The target is an LXG domain-containing protein from Planococcus halotolerans, possibly just one domain of it.

Target sequence: MTGLEELNKKLSDLQSNANSISGQNSVPLNELFTRKFMESNTKGFTDISSFFDASPFVLEKQEDLNSIPADELDIYVSKNTLFNSWKEMLSKAGSEWTVKQLGL

The site spans helical surfaces around residues 62–66 and 86–102 and a short strand at 25–28. The binder is a 126-residue nanobody that engages it mostly through CDR3. Numbering is sequential along each chain and follows no antibody scheme.

Starting binder, the first baseline: QVQLQESGGGLVQAGGSLRLSCAASGNTSNIILMGWYRQAPGKERELVASILNDGRTKYADSVKGRFTISRDNAKNTVYLQMNSLKPEDTAVYYCAALVFYDDDGDLSSLTYDLYWGQGTQVTVSS

Here is the predicted structure of the unmutated complex.
């Protein structure tokens, strides 16, 4: 099941059934960080891959993001986006994702 | 974990008003959306009203103009002002919160949880 298909199922469960908090529910970054989001909120990037490729971080796979010290990631984000931290950037992307996926 | 505490339900005459409250506690820093759903006996749970962390709202067509959702950010509390109540509004009303996390050690995706309150009964008599 692709990330989008899994997400659509979980959203359907939200509307018709109770609580889905058992186990992890996740949205891949490439689905959160659309072209429109990146163009509107960053200084010259159109996708999340190019955003990290321009960074000082050595990332061979997506899980390597988890090794970046939080303060170093926040500095990179603050210099290259409208946000002061990675958490702020994720939160805004999540809000836009919620509007798109839940029809809000 | 986020915990939701609902209050304000009860019995009211048609045409009356009620105000529901839902206070969020726990790890509330990344609540993206709070809202109200309702379920009448034998019916599916339906969205009533929701409010995003940026203030955007959505209402079910059946309640537009009668219900107002609002949020007190300082108290992490959402309110549903229900005016001009009809017998058709009789249901259990559930508060819901959608929370995004970045602290489960996986920055390559956004983890989310959906939390529900236990529900509060609203009964509108004719």
């Amino acid at each position: 099941m692709t990330g989008l298909e899994e997400l659509n199922k979980k959203l359907s469960d939200l509307q018709s059934n109770a609580n889905s908090i058992s186990g992890q529910n996740s949205v891949p970054l490439n689905e959160l960080f659309t072209r429109k989001f990146m163009e509107s909120n960053t200084k010259g990037f159109t996708d999340i891959s190019s955003f990290f490729d321009a960074s000082p971080f050595v990332l061979e796979k997506q899980e390597d993001l988890n090794s970046i010290p939080a303060d170093e990631l926040d500095i990179y984000v603050s210099k290259n986006t409208l946000f002061n931290s990675w958490k702020e950037m994720l939160s805004k992307a999540g809000s836009e994702w919620t509007v798109k996926q839940l029809g809000l | 974990q986020v915990q939701l505490q609902e209050s304000g339900g009860g019995l009211v005459q048609a045409g009356g008003s009620l105000r529901l409250s839902c206070a969020a506690s726990g790890n509330t820093s990344n609540i993206i959306l709070m809202g109200w759903y309702r379920q009448a006996p034998g019916k599916e749970r339906e969205l009533v009203a929701s409010i995003l962390n940026d203030g955007r709202t959505k209402y079910a067509d059946s309640v537009k103009g009668r219900f107002t959702i609002s949020r007190d950010n300082a108290k992490n509390t959402v309110y549903l002002q229900m005016n001009s109540l009809k017998p058709e509004d009789t249901a259990v009303y559930y508060c819901a919160a959608l929370v995004f996390y970045d602290d489960d050690g996986d920055l390559s995706s956004l983890t989310y949880d959906l939390y529900w309150g236990q529900g509060t009964q609203v009964t509108v008599s004719s």

All structures and binding outcomes here are computed, and none has been measured experimentally.

## Mutant 1: D54->E + D106->N

In CDR2, D54 lies near the like-charged target E96, while D106 in CDR3 grazes target N66. Predicted binding stays put, and the baseline stands.

E54 has no steady contact, and N106 still only grazes N66. The like-charge pairing disappears, but so does binder R56's salt bridge to E96, so the effects may cancel.

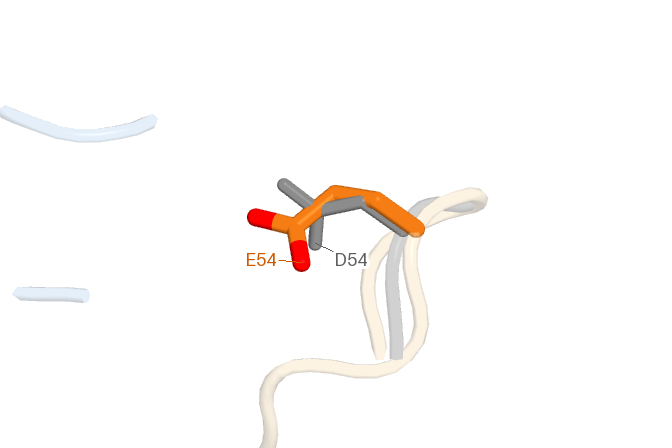
D54->E, old binder overlaid on the new pose, with the old side chain gray, the new orange and no target residue (blue in other close-ups) near enough to draw. Dashes in these pictures mark polar contacts in a single prediction; the text goes by what most predictions agree on, which may be fewer bonds.

## Mutant 2: F100->G + L107->F

In CDR3, F100 rests on target G94 and W97. L107 packs against target L65 and W86, and its backbone hydrogen-bonds to N66. The pair seems to hurt predicted binding and is dropped.

No reliable pose emerges. Removing one ring may leave a gap, or adding another may crowd the L65 patch.

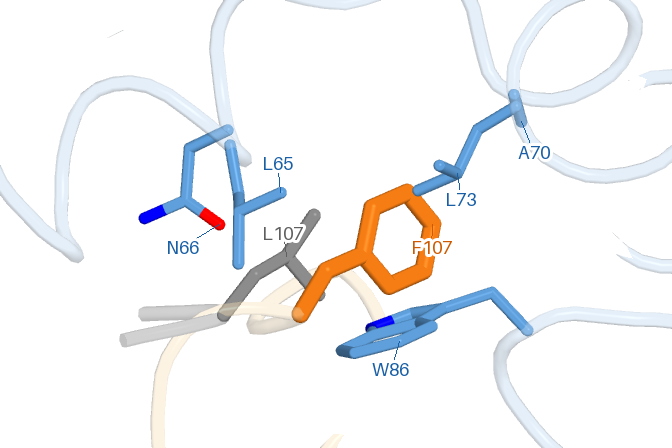
L107->F with target L65, N66, L73 and W86.

## Mutant 3: K58->R + L110->I + Y112->H

K58 in CDR2 touches target L104. L110 and Y112 pair backbones with target strand residues V27 and N25, while their side chains meet L32 and L90, and N25, V27 and W97, respectively. The modeled complex suggests essentially unchanged binding, so the baseline remains.

R58 keeps L104, I110 adds target L29, and H112 gives up V27 and one hydrogen bond. Both backbone pairings survive, which may explain the tolerance.

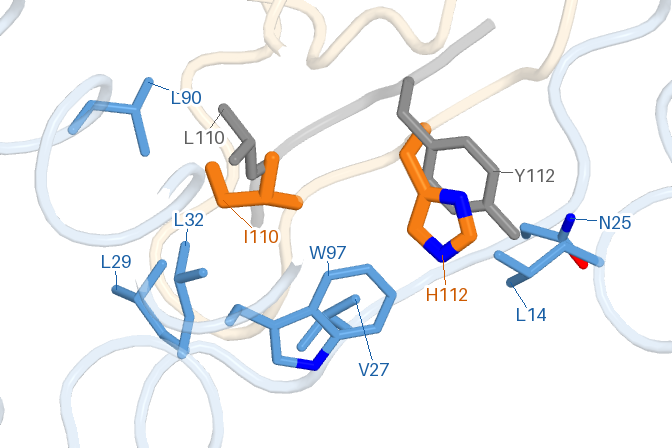
Y112->H and L110->I with target N25, V27, L29, L32, L90 and W97.

## Mutant 4: S50->M + L107->T + T111->N

S50 in CDR2 brushes target L104, L107 covers L65 and W86, and T111 skims the strand. According to the prediction, this mutant binds about as well as the baseline, which stays.

M50 reaches target L102. T107 keeps L65 and hydrogen-bonds to the Q62 backbone but loses W86 and N66, while N111 remains peripheral. Gains and losses plausibly balance.

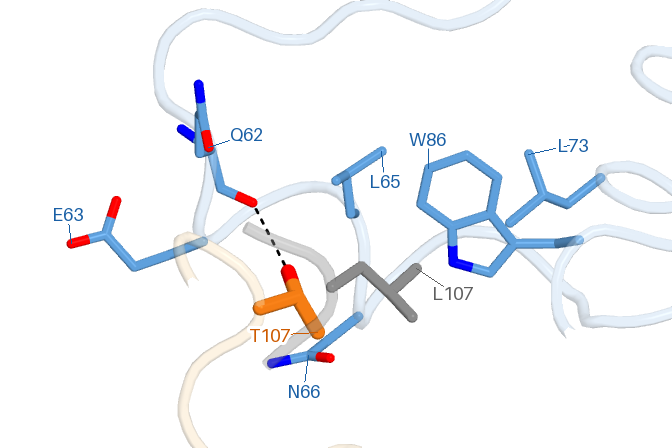
L107->T with target Q62, E63, L65, N66 and W86.

## Mutant 5: S108->T + D113->Y

In CDR3, S108 sits against target Q62, and D113 hardly reaches G23 and N25. Computed binding holds level, and neither mutation is kept.

T108 adds a backbone hydrogen bond to target L29, while Y113 makes little contact. Binder D102 loses its salt bridge to target K87, perhaps offsetting the gain.

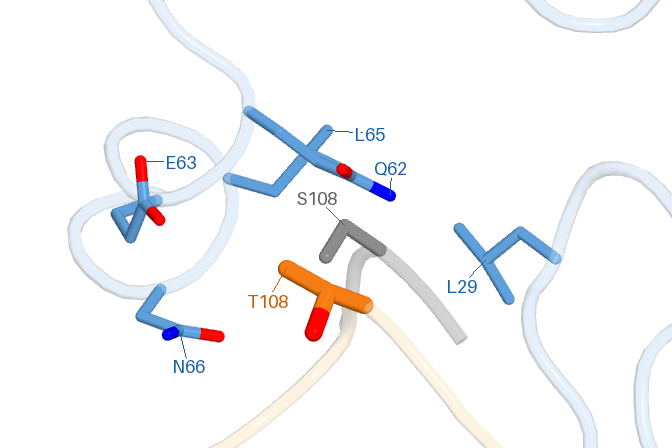
S108->T with target L29, Q62, L65 and N66.

## Mutant 6: F100->P + D104->Y + L110->I

F100 covers target G94 and W97, D104 has no steady partner, and L110 lies along the strand. The combination appears to weaken predicted binding and is discarded.

The pose is too uncertain to read. Since mutant 3 tolerates I110, suspicion falls on Y104 or on P100, which removes the aromatic ring and constrains the loop.

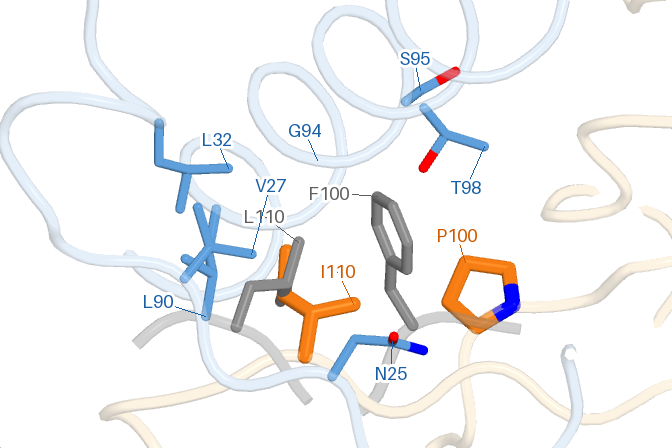
L110->I and F100->P with target V27, L32, L90, G94 and T98.

## Mutant 7: L98->F + D102->L + L114->M

In CDR3, L98 touches target T98, D102 forms a salt bridge with K87, and L114 touches L14. Modeling suggests no real change in binding, leaving the baseline in place.

F98 spreads over target W97, T98 and L102. Binder L102 trades the salt bridge for packing on L90, and M114 has no steady contact. The extra hydrophobic contact may only repay these losses.

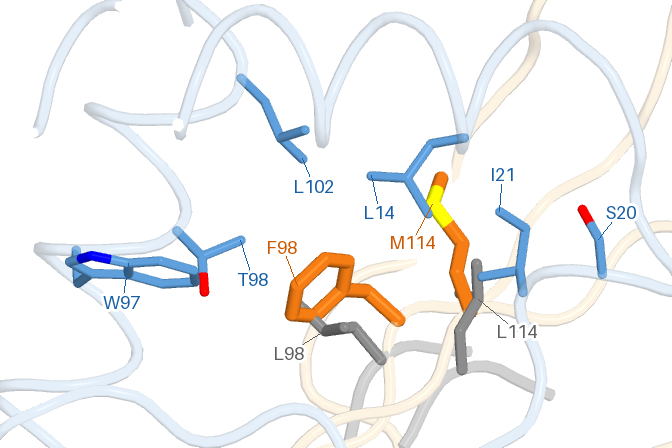
L98->F and L114->M with target L14, W97, T98 and L102.

## Mutant 8: F100->I + Y112->H

F100 and Y112 both touch target W97, and Y112 also holds the strand at N25. The mutant is predicted to bind worse than the baseline and is set aside.

No dependable pose is found. H112 is tolerated in mutant 3, so I100 is the likelier cause: a branched side chain may not replace a flat ring against target G94.

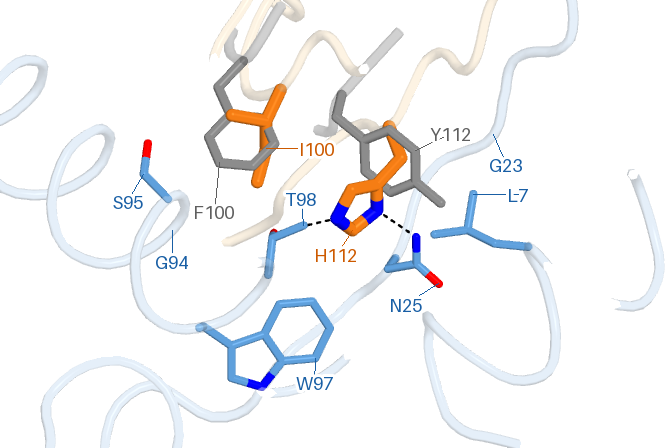
Y112->H and F100->I with target N25, G94, W97 and T98.

## Mutant 9: L98->F + S109->N + L114->R

L98 meets target T98, S109 skims S26 through L29, and L114 meets L14. Predicted binding goes down, and the baseline is retained.

There is no trustworthy pose to inspect. Mutant 7 accommodates F98, which points toward N109 or toward R114, a charge replacing a hydrophobic contact.

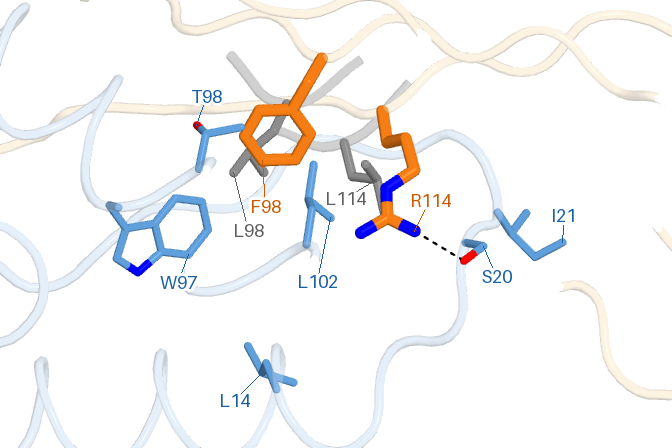
L114->R and L98->F with target L14, I21, W97, T98 and L102.

## Mutant 10: I32->N + L114->V

I32 in CDR1 packs against target S95, and L114 against L14. The pair seems neutral for predicted binding and is not adopted.

N32 hydrogen-bonds to S95, a natural partner for an amide. The pose shifts, however: V114 only brushes target L102, and binder L52 leaves target V99, possibly cancelling any benefit.

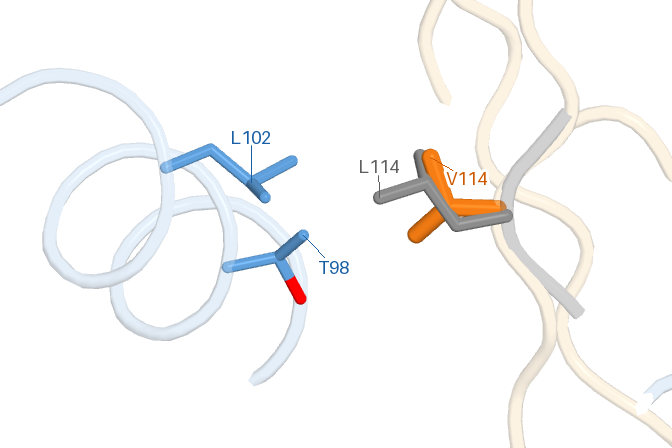
L114->V with target T98 and L102, the old binder overlaid on the new pose.

## Mutant 11: L52->G + F100->D + Y112->F

L52 in CDR2 contacts target V99, F100 covers G94 and W97, and Y112 lies on N25, V27 and W97. The model suggests looser binding, so the baseline stands.

No pose is reliable, and the causes cannot be separated. G52 removes a hydrophobic side chain, D100 brings charge to a nonpolar spot, and F112 lacks the hydroxyl.

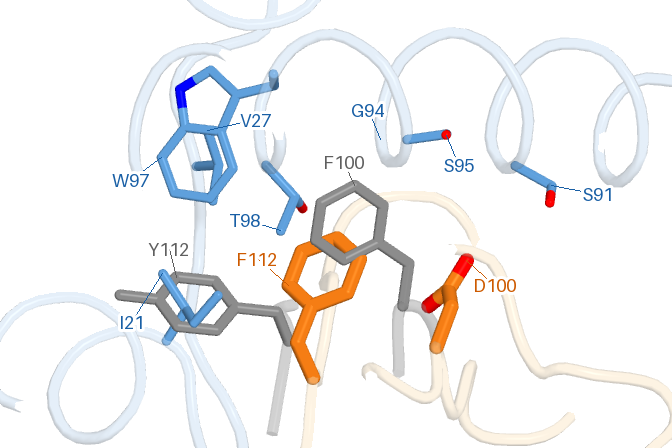
Y112->F and F100->D with target V27, G94, W97 and T98.

## Mutant 12: I32->N + L98->Q

I32 and L98 present hydrocarbon to two target hydroxyl residues, S95 and T98. According to the prediction, this mutant binds far better and becomes the baseline.

N32 and Q98 each keep the packing and add a hydrogen bond, to S95 and T98 respectively. Neutral amides appear to suit this polar stretch of helix. Binder W116 also gains target L11, while F100 leaves W97 and L114 leaves L14. Mutant 10 carries N32 without benefit, hinting that Q98 or the combination matters, though neither is tested alone.

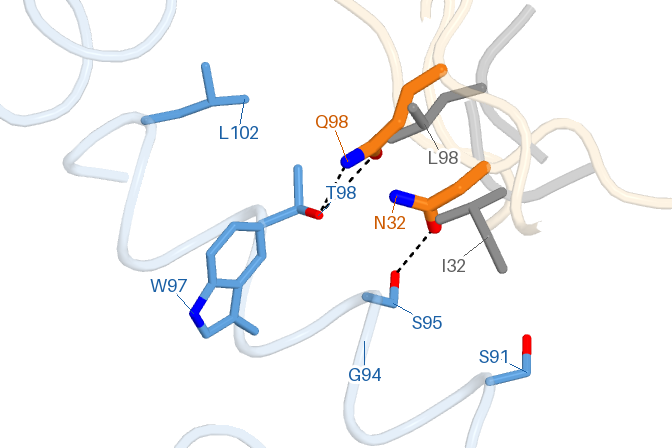
I32->N and L98->Q with target S95, W97, T98 and L102.

## Mutant 13: S108->T + S109->K + D113->R

S108 touches target Q62, while S109 and D113 only skim the strand and its surroundings. Predicted binding goes up, and all three mutations carry forward.

T108 extends its packing to target L65, and binder D106 gains a hydrogen bond to N66, though L110 leaves target L90. K109 and R113 make only glancing contact. Because T108 brings no gain in mutant 5, the more positive charge may contribute, but the contacts do not settle this.

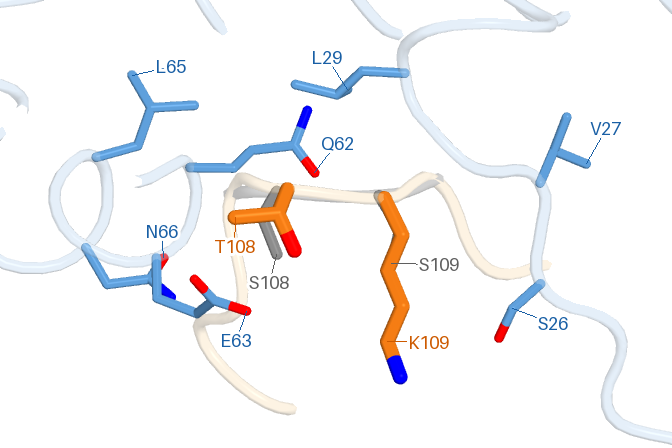
S108->T and S109->K with target S26, V27, L29, Q62 and L65.

## Mutant 14: L52->I + Y101->I + G105->D

In this baseline, L52 only grazes target V99 and L104. In CDR3, Y101 has no steady partner and G105 brushes N66. The set seems to help predicted binding and forms the new baseline.

I52 packs against both V99 and L104, so its branched shape may fit this hydrophobic patch better. I101 and D105 add no direct contacts but could influence the loop, where D102 gains packing on target K87 and L110 on G94, while D106 loses its bond to N66.

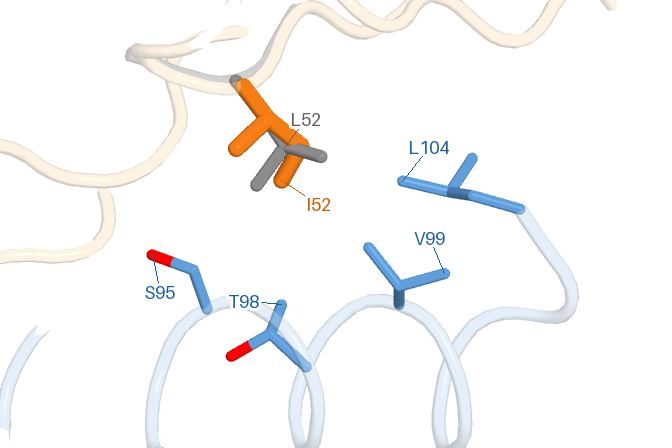
L52->I with target S95, T98, V99 and L104.

## Mutant 15: L110->G + Y112->R

Besides pairing with the strand, L110 packs on target L32 and G94, and Y112 on N25, V27 and W97. The modeled complex suggests much looser binding, and both mutations are rejected.

The backbone pairings persist, but G110 packs on nothing and R112 retains packing only on W97. The pose shifts, and binder N32 leaves target S95. Strand pairing apparently needs side-chain packing to support it.

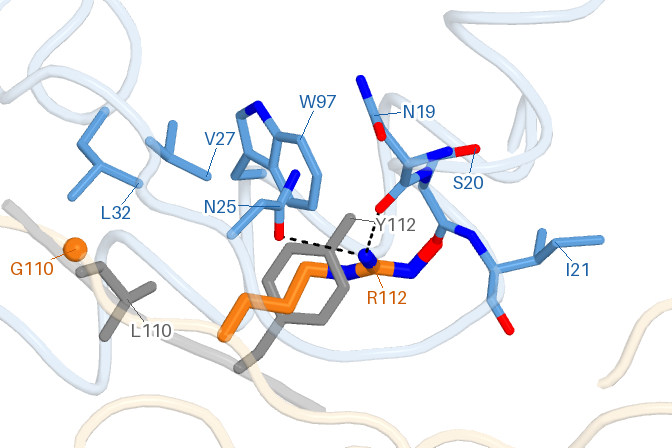
Y112->R and L110->G with target N25, V27, L32 and W97.

## Mutant 16: N53->S + Q98->K

N53 in CDR2 barely reaches target S95, while Q98 packs against and hydrogen-bonds to T98. The mutant is predicted to bind far worse, so the baseline is kept.

S53 and K98 make the same contacts as their predecessors, and the only loss is binder L110's packing on target G94. This hardly explains so large a drop. One possibility is the cost of partly burying lysine's charge.

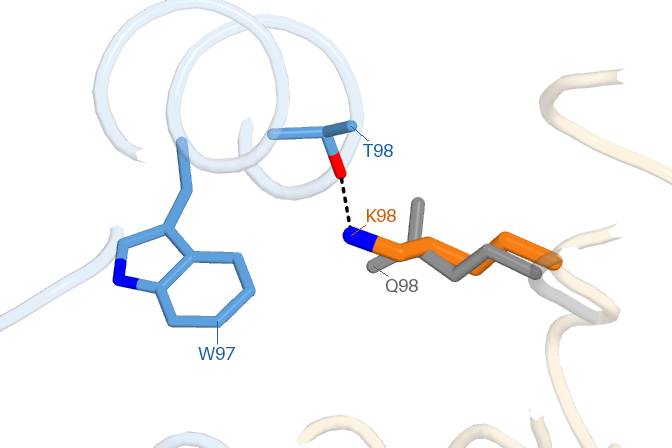
Q98->K with target W97 and T98.

## What the target favors

The best design is mutant 14, with a confidently modeled interface and far better predicted binding than the start. It carries I32->N + L52->I + L98->Q + Y101->I + G105->D + S108->T + S109->K + D113->R.

Final binder: QVQLQESGGGLVQAGGSLRLSCAASGNTSNINLMGWYRQAPGKERELVASIINDGRTKYADSVKGRFTISRDNAKNTVYLQMNSLKPEDTAVYYCAAQVFIDDDDDLTKLTYRLYWGQGTQVTVSS

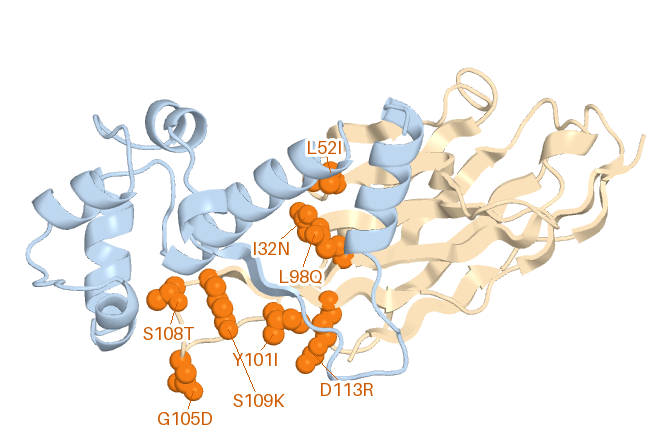
The final complex, with the target pale blue, the binder pale orange and side chains that differ from the start as orange spheres.

The predictions favor a CDR3 that pairs its backbone with target N25, V27 and L29, supported by leucine or isoleucine at 110 and a ring at 112. They favor neutral amides at binder 32 and 98, facing target S95 and T98, and isoleucine at 52 against V99 and L104. Binder L107 and T108 cover the patch around target L65, while D54, R56 and D102 form salt bridges with target K92, E96 and K87.

Phenylalanine is best kept at 100, against target G94, since every mutant replacing it fares worse in the predictions. They also argue against glycine at 110 with arginine at 112, and against lysine at 98 with serine at 53. Because every mutant combines mutations, these single-position preferences remain inferences.